The target is an anti-sigma-factor antagonist from Methanofollis: MEDQRVAITERPAGDTSVISIVGRLDATSSAAASLALEQSISQGKHAIILDLSDLAYTSSSGLRVFLVALKQMRKAGGEVLIARPTPHVMEVFAIAGFDRIIPIYESVDEALAAAEKA

The starting design is a 93-residue minibinder: SRRRIRRLLRRVRRRIYRARRLRREVRRGGGGEDDRRKLRRIKYGVEFVKDFLDMIQEMLREAAEDSEEEEEDFEEFEEEIERFKRMLEELEQ

This is the structural model for those sequences.
Amino acid sequence: MEDQRVAITERPAGDTSVISIVGRLDATSSAAASLALEQSISQGKHAIILDLSDLAYTSSSGLRVFLVALKQMRKAGGEVLIARPTPHVMEVFAIAGFDRIIPIYESVDEALAAAEKA
Amino acid sequence: SRRRIRRLLRRVRRRIYRARRLRREVRRGGGGEDDRRKLRRIKYGVEFVKDFLDMIQEMLREAAEDSEEEEEDFEEFEEEIERFKRMLEELEQ
């Protein structure tokens, strides 16, 4: 396992990439997540879906990674969507106000359907 | 900026008090799966809030450098952050 307590995988779904982030995002593991998202953004997909169903924890560093990815995708004309945040991560999003700036869905399928309409 | 910091600190306060309530519930519980889920929620919440308070302190330093803000408000925010840090230490025990 690469470490830093995070595992990141990507699969394509048409003109969308689904990126699963598993484990913990903190100051030490956020660099790996940032790199993976930058690589995915460079592929020119219309959307990126962050599947957070197995992300147990995130720090403010992890939130910053998501914000940077969102800004980069929107600058390129695309979108970032979130699927299935865990209860803790959802609470973090609510404290930080994140749920107002990135769309959040209860399933990857719902996020994919939303990405196709955009 | 002062208004944003105050809003964030209110949300932090709510989260800390929720963690304290969960701890009281665990102390009354029988130690089953529900109690273990509450303990994990307390642990992750404490960890995040400590990190988030450090970020808020950075926001305070930046706001103080802009120096159009009332100095008394910044001292009040710092005192509140220190109170929250002490409450988090109690939750870790």

The site combines a hydrophobic helical patch (target V92, I95 and A96) with a more polar border that includes R24, Y57, S60, H88 and E91. The binder's second helix lays F48 and F52 on the patch, while its first helix reaches in with R11 and R15. All structures here are predicted, and every verdict on binding is computed from them rather than measured. Each mutant is compared with the reference, the best design so far.

The first mutant is Y44K, on the binder's second helix, where the tyrosine rests against target A56, Y57 and H88. It is predicted to bind far worse. No reliable pose emerges, which suggests that the starting design depends on the ring's packing.

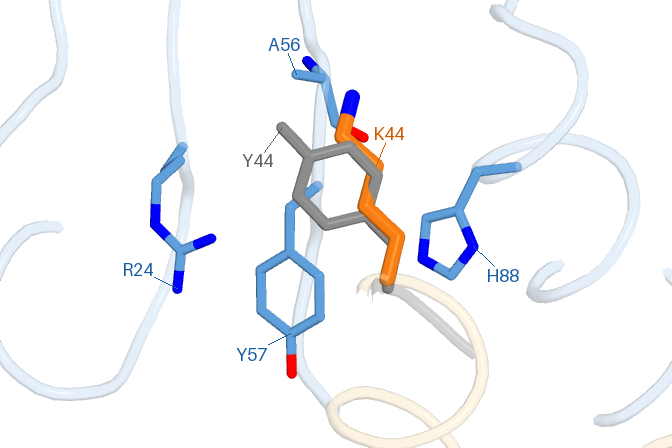
Y44K overlaid on the reference pose, with the old side chain in gray, the new one in orange and target R24, A56, Y57 and H88 in blue. Only one of the repeated predictions is pictured each time, with dashes for its possible hydrogen bonds; only those that persist from model to model count as bonds in the text.

R15H changes a first-helix arginine that forms a salt bridge with target E91 and leans on I95. Predicted affinity is about the same. The histidine hydrogen-bonds to E91 and touches both E91 and I95, but binder R11 loses its hydrogen bond to the I95 backbone and binder Y44 leaves target Y57. Gains and losses may cancel.

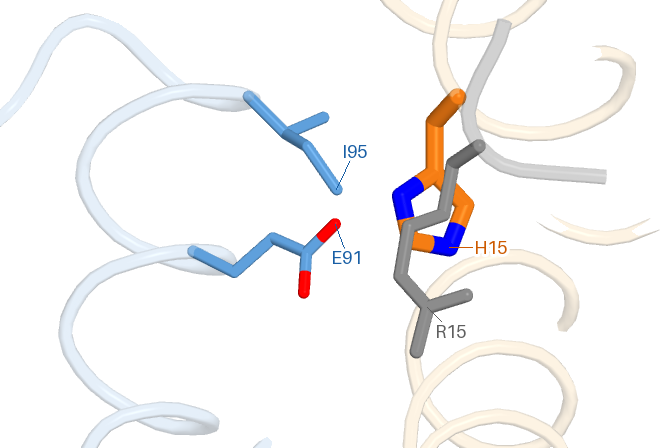
R15H beside target E91 and I95.

Y44S/F48Y alters two aromatics on the second helix: Y44, against target A56, Y57 and H88, and F48, against S59, V92 and I95. The pair badly underperforms in silico and cannot be placed with confidence. Either the missing ring or the hydroxyl added at the hydrophobic patch could be responsible.

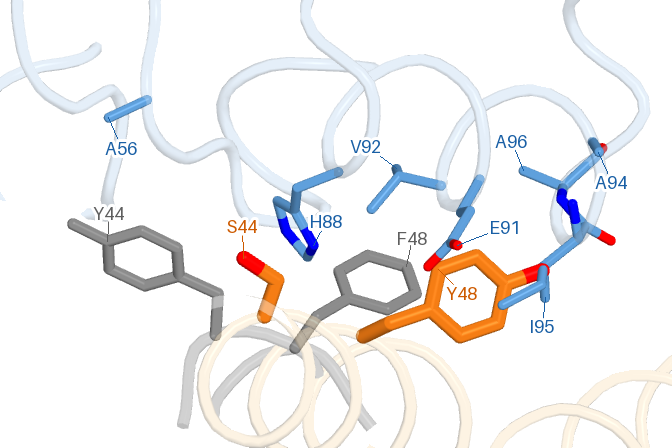
Y44S/F48Y overlaid on the reference pose, near target A56, H88, V92 and I95.

G45L adds a side chain to the second helix where glycine only grazes target H88. This mutant is predicted to bind better and becomes the reference. The leucine brushes target H88, E91 and I95, while binder Y44 loses contact with Y57. Such light contacts explain little, so the gain may come partly from leucine's greater preference for a helix.

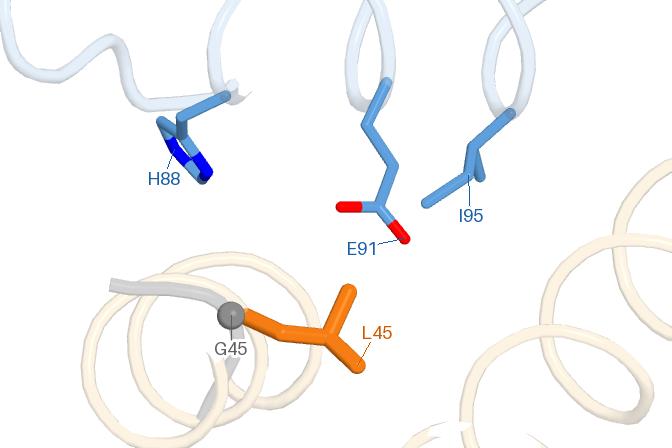
G45L with target H88, E91 and I95.

Nearby, K43R swaps one positive residue for another at a binder position with no lasting target contact. The substitution is predicted to be tolerated, without benefit, and is not kept. Arginine finds no steady partner either.

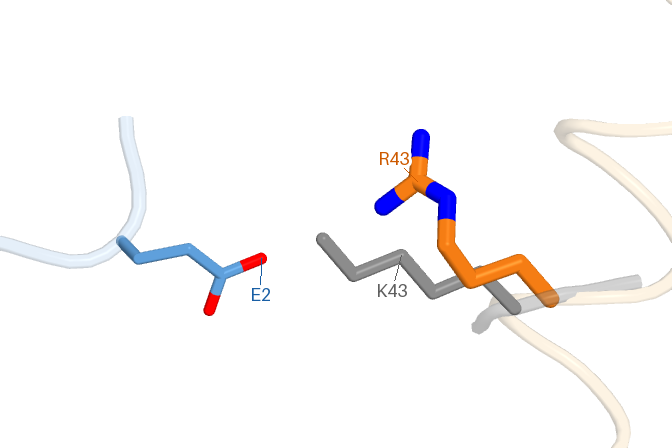
K43R, with target E2 drawn.

R15H is now tried alongside L45, with the arginine touching target E91 and I95 and forming its salt bridge to E91. Predicted affinity is higher, and H15 joins the reference. Histidine again hydrogen-bonds to E91 and lies against both residues. This time no contacts are lost elsewhere, which may be why the same substitution fares differently.

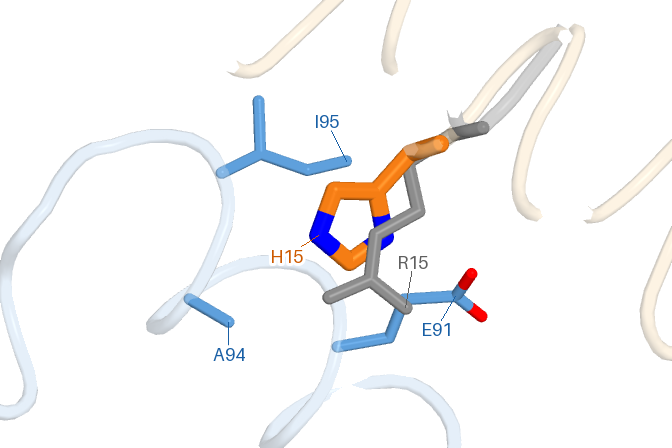
R15H in the L45 design, near target E91, A94 and I95.

F48Y by itself adds a hydroxyl to the binder ring nestled among target S59, L63, V92 and I95. The mutant is predicted to bind much worse and has no dependable pose. This largely nonpolar pocket probably has neither room nor a good partner for the hydroxyl.

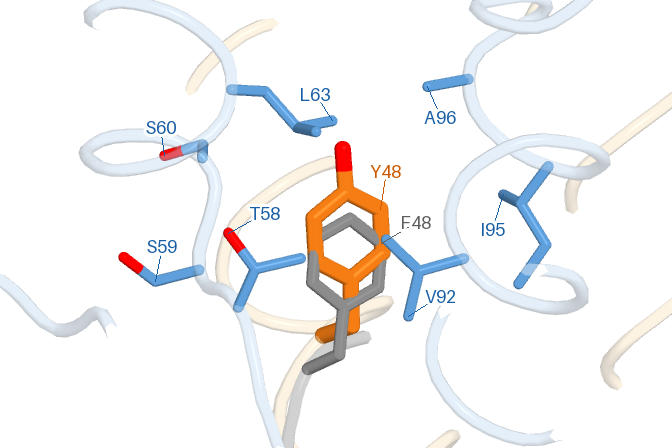
F48Y among target S59, L63, V92 and I95.

R18P puts proline into the first helix, replacing an arginine that has no regular contact with the target. Predicted affinity hardly moves, and the reference stands. The proline also stays clear of the target. It usually disturbs helices, but any such cost does not show here.

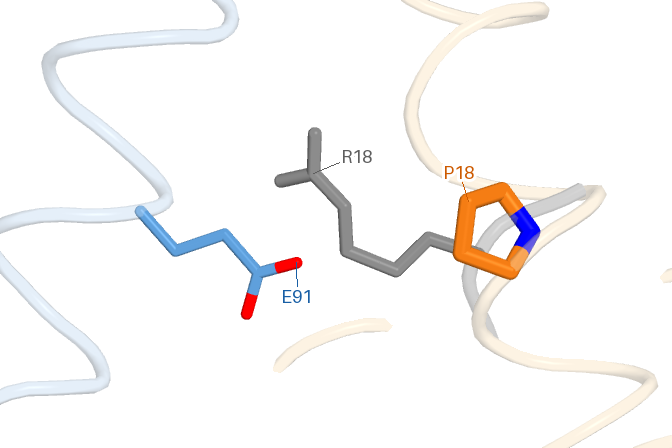
R18P, with target E91 drawn.

F52D replaces the second-helix phenylalanine covering target I95 and A96 with aspartate. The change is predicted to be severely damaging. No convincing complex forms in the model, plausibly because a short, charged side chain leaves the patch uncovered and is costly to remove from water.

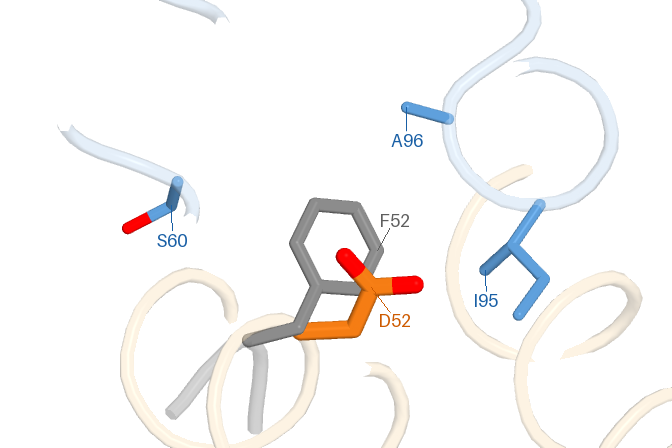
F52D overlaid on the reference pose, by target S60, I95 and A96.

H15S shrinks the binder histidine that hydrogen-bonds to target E91 and sits against E91 and I95. In silico it performs on a par with the reference, so H15 stays. Serine retains only the I95 contact, implying that the bond to E91 is dispensable.

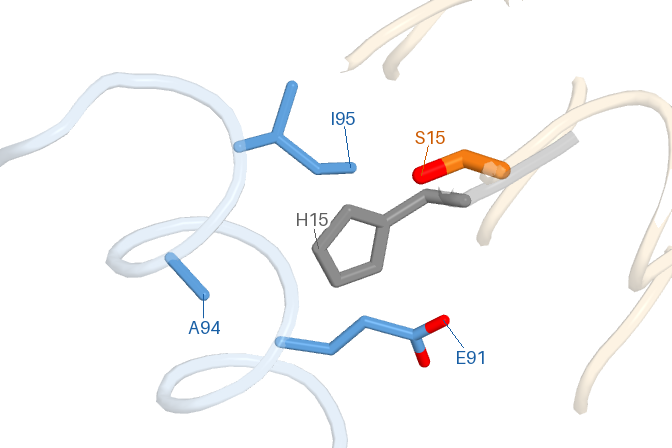
H15S next to target E91, A94 and I95.

F48P/M55F changes the ring seated against target S59, L63, V92 and I95, together with a second-helix methionine that skims S60. Predicted affinity is far lower, with no trustworthy pose. Proline removes the ring and may kink the helix, making it the likelier cause, although neither substitution is tested alone.

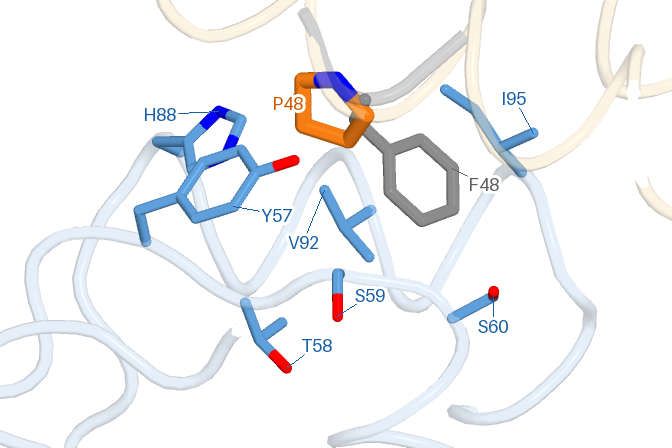
F48P overlaid on the reference pose, near target Y57, S59, V92 and I95.

R11H replaces a first-helix arginine that lies on target I95, close to the like charge of target R100. It underperforms heavily in silico, and its placement is uncertain. Any relief from repulsion seems to be outweighed, perhaps because histidine lacks the reach to cover I95.

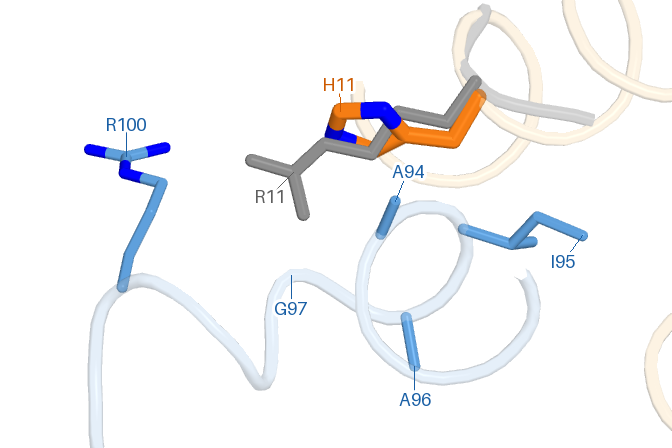
R11H overlaid on the reference pose, by target A94, I95 and R100.

Y44K returns in the design carrying L45 and H15, where the tyrosine's only packing partner is target H88. The mutant is predicted to bind better and takes over as the reference. Lysine keeps the H88 contact and hydrogen-bonds to the backbone of target A56, while binder F48 gains contact with Y57. The tyrosine was doing more in the starting design, so there is probably less to lose by replacing it now.

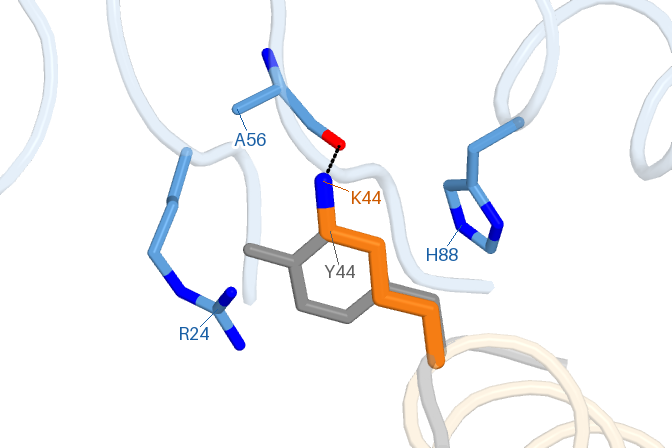
Y44K in the L45/H15 design, with target R24, A56 and H88.

K44R/F48E exchanges that lysine, with its A56 and H88 contacts, and the phenylalanine now touching target Y57, S59, L63, V92 and I95. Predicted affinity is sharply lower, and the model settles on no clear pose. Burying glutamate in the pocket is the probable problem, though a contribution from R44 cannot be excluded.

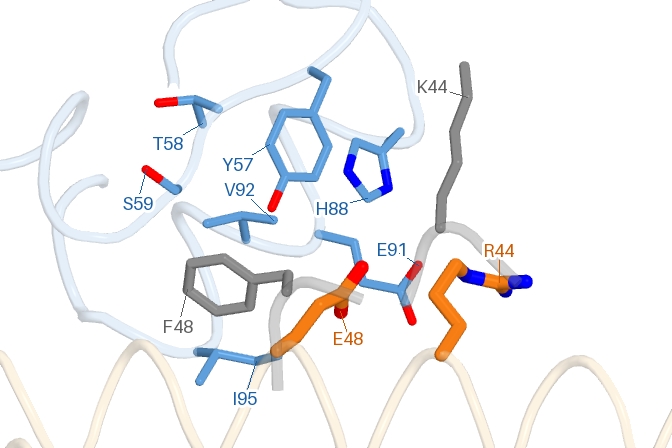
K44R/F48E near target Y57, S59, H88, V92 and I95.

R7W/M55Y puts an aromatic on each of the first two helices, where R7 has no steady partner and M55 rests on target S60. The pair is predicted to be neutral and is not carried forward. W7 meets target G97 and R100, and Y55 meets S60 and R64. Binder R11 also gains a hydrogen bond to the A94 backbone and a salt bridge with D99. However, binder K44 loses its bond to A56 and F48 parts from Y57, possibly offsetting the additions.

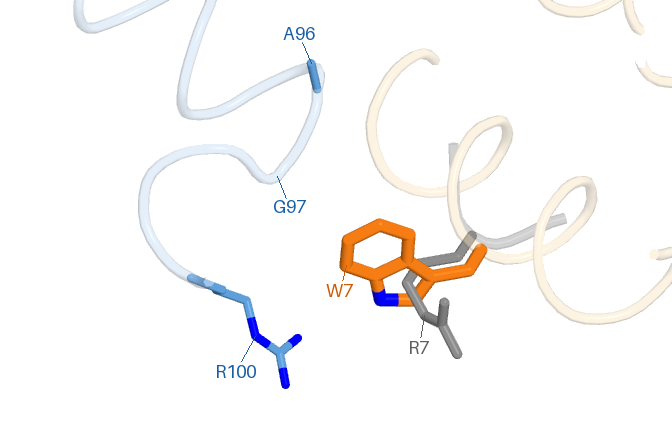
R7W beside target A96, G97 and R100.

R40E/M59R changes two second-helix residues, neither in sustained contact with the target. This mutant outperforms the reference in silico, and both substitutions are kept. The new side chains make no sustained contact either, so the interface does not explain the gain. Charge distribution along the helix might matter, but neither change can be credited alone.

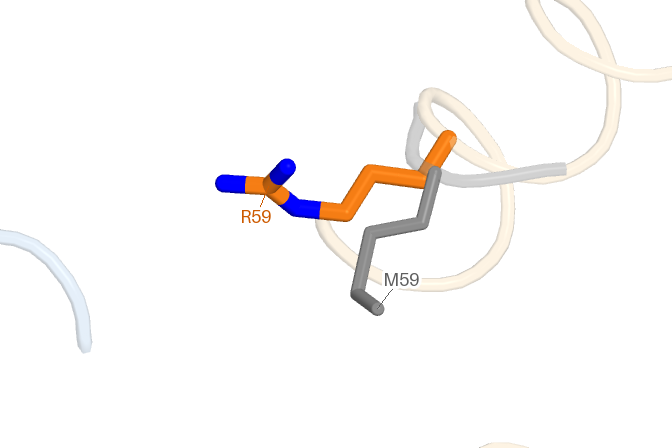
M59R, with no target residue close enough to draw.

E47L replaces the second-helix glutamate that forms a salt bridge with target R24 and lies against Y57. It is predicted to bind about as well, leaving the reference unchanged. Leucine gives up the salt bridge but still touches Y57, as binder K44 now does too. The extra packing may compensate, or the salt bridge may be worth little.

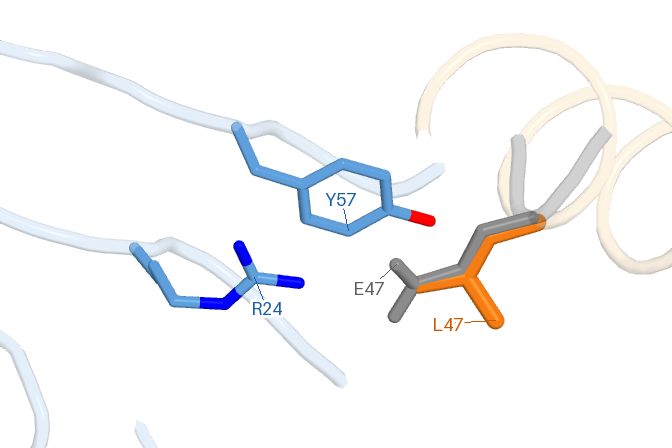
E47L with target R24 and Y57.

F48R puts a long, positive side chain in place of the binder ring contacting target Y57, S59, L63, V92 and I95. It is predicted to be highly damaging and yields no credible pose. As with the other replacements here, the likely reason is that the pocket suits a plain hydrophobic ring.

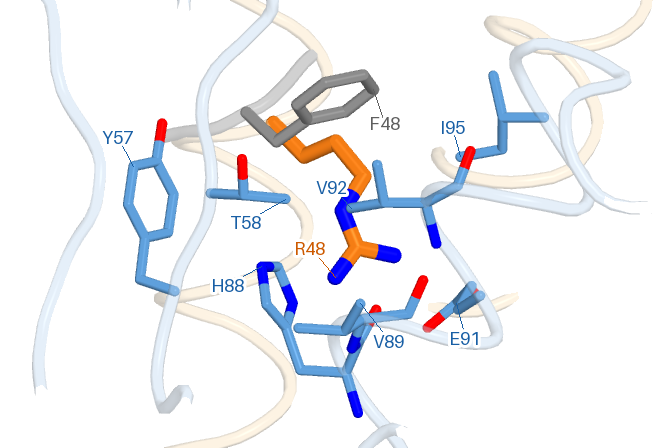
F48R overlaid on the reference pose, near target Y57, E91, V92 and I95.

The best design carries R15H/R40E/Y44K/G45L/M59R and is predicted to bind far better than the start, with a confidently modelled interface: SRRRIRRLLRRVRRHIYRARRLRREVRRGGGGEDDRRKLERIKKLVEFVKDFLDMIQERLREAAEDSEEEEEDFEEFEEEIERFKRMLEELEQ

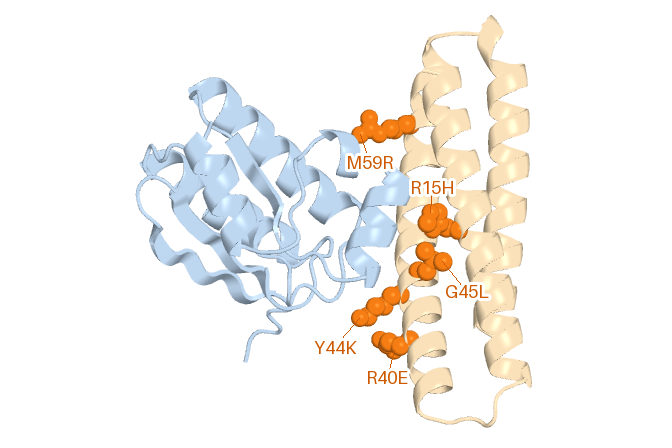
The final complex, with the target in pale blue, the binder in pale orange and the side chains that differ from the start as orange spheres.

Against this target, the predictions favor a hydrophobic center made of binder F48, against target Y57, S59, L63, V92 and I95, and binder F52, over I95 and A96. Beside them, arginine is strongly preferred to histidine at binder position 11, despite the nearby target R100. Binder L8 touches target A96 and D51 hydrogen-bonds to S60, although neither is tested by substitution.

The rim allows more variety. The predictions favor leucine over glycine at binder position 45, then histidine at 15, where serine does about as well. Lysine at 44 helps with L45 and H15 in place but harms the starting design, so a rim substitution is worth retesting once its neighbors change. Position 47 accepts glutamate or leucine, and E40 with R59 is favored as a pair without steady target contacts.

The predictions argue against putting charge on the hydrophobic patch, adding even a hydroxyl to F48, or assuming that extra contacts at the edge will improve a design.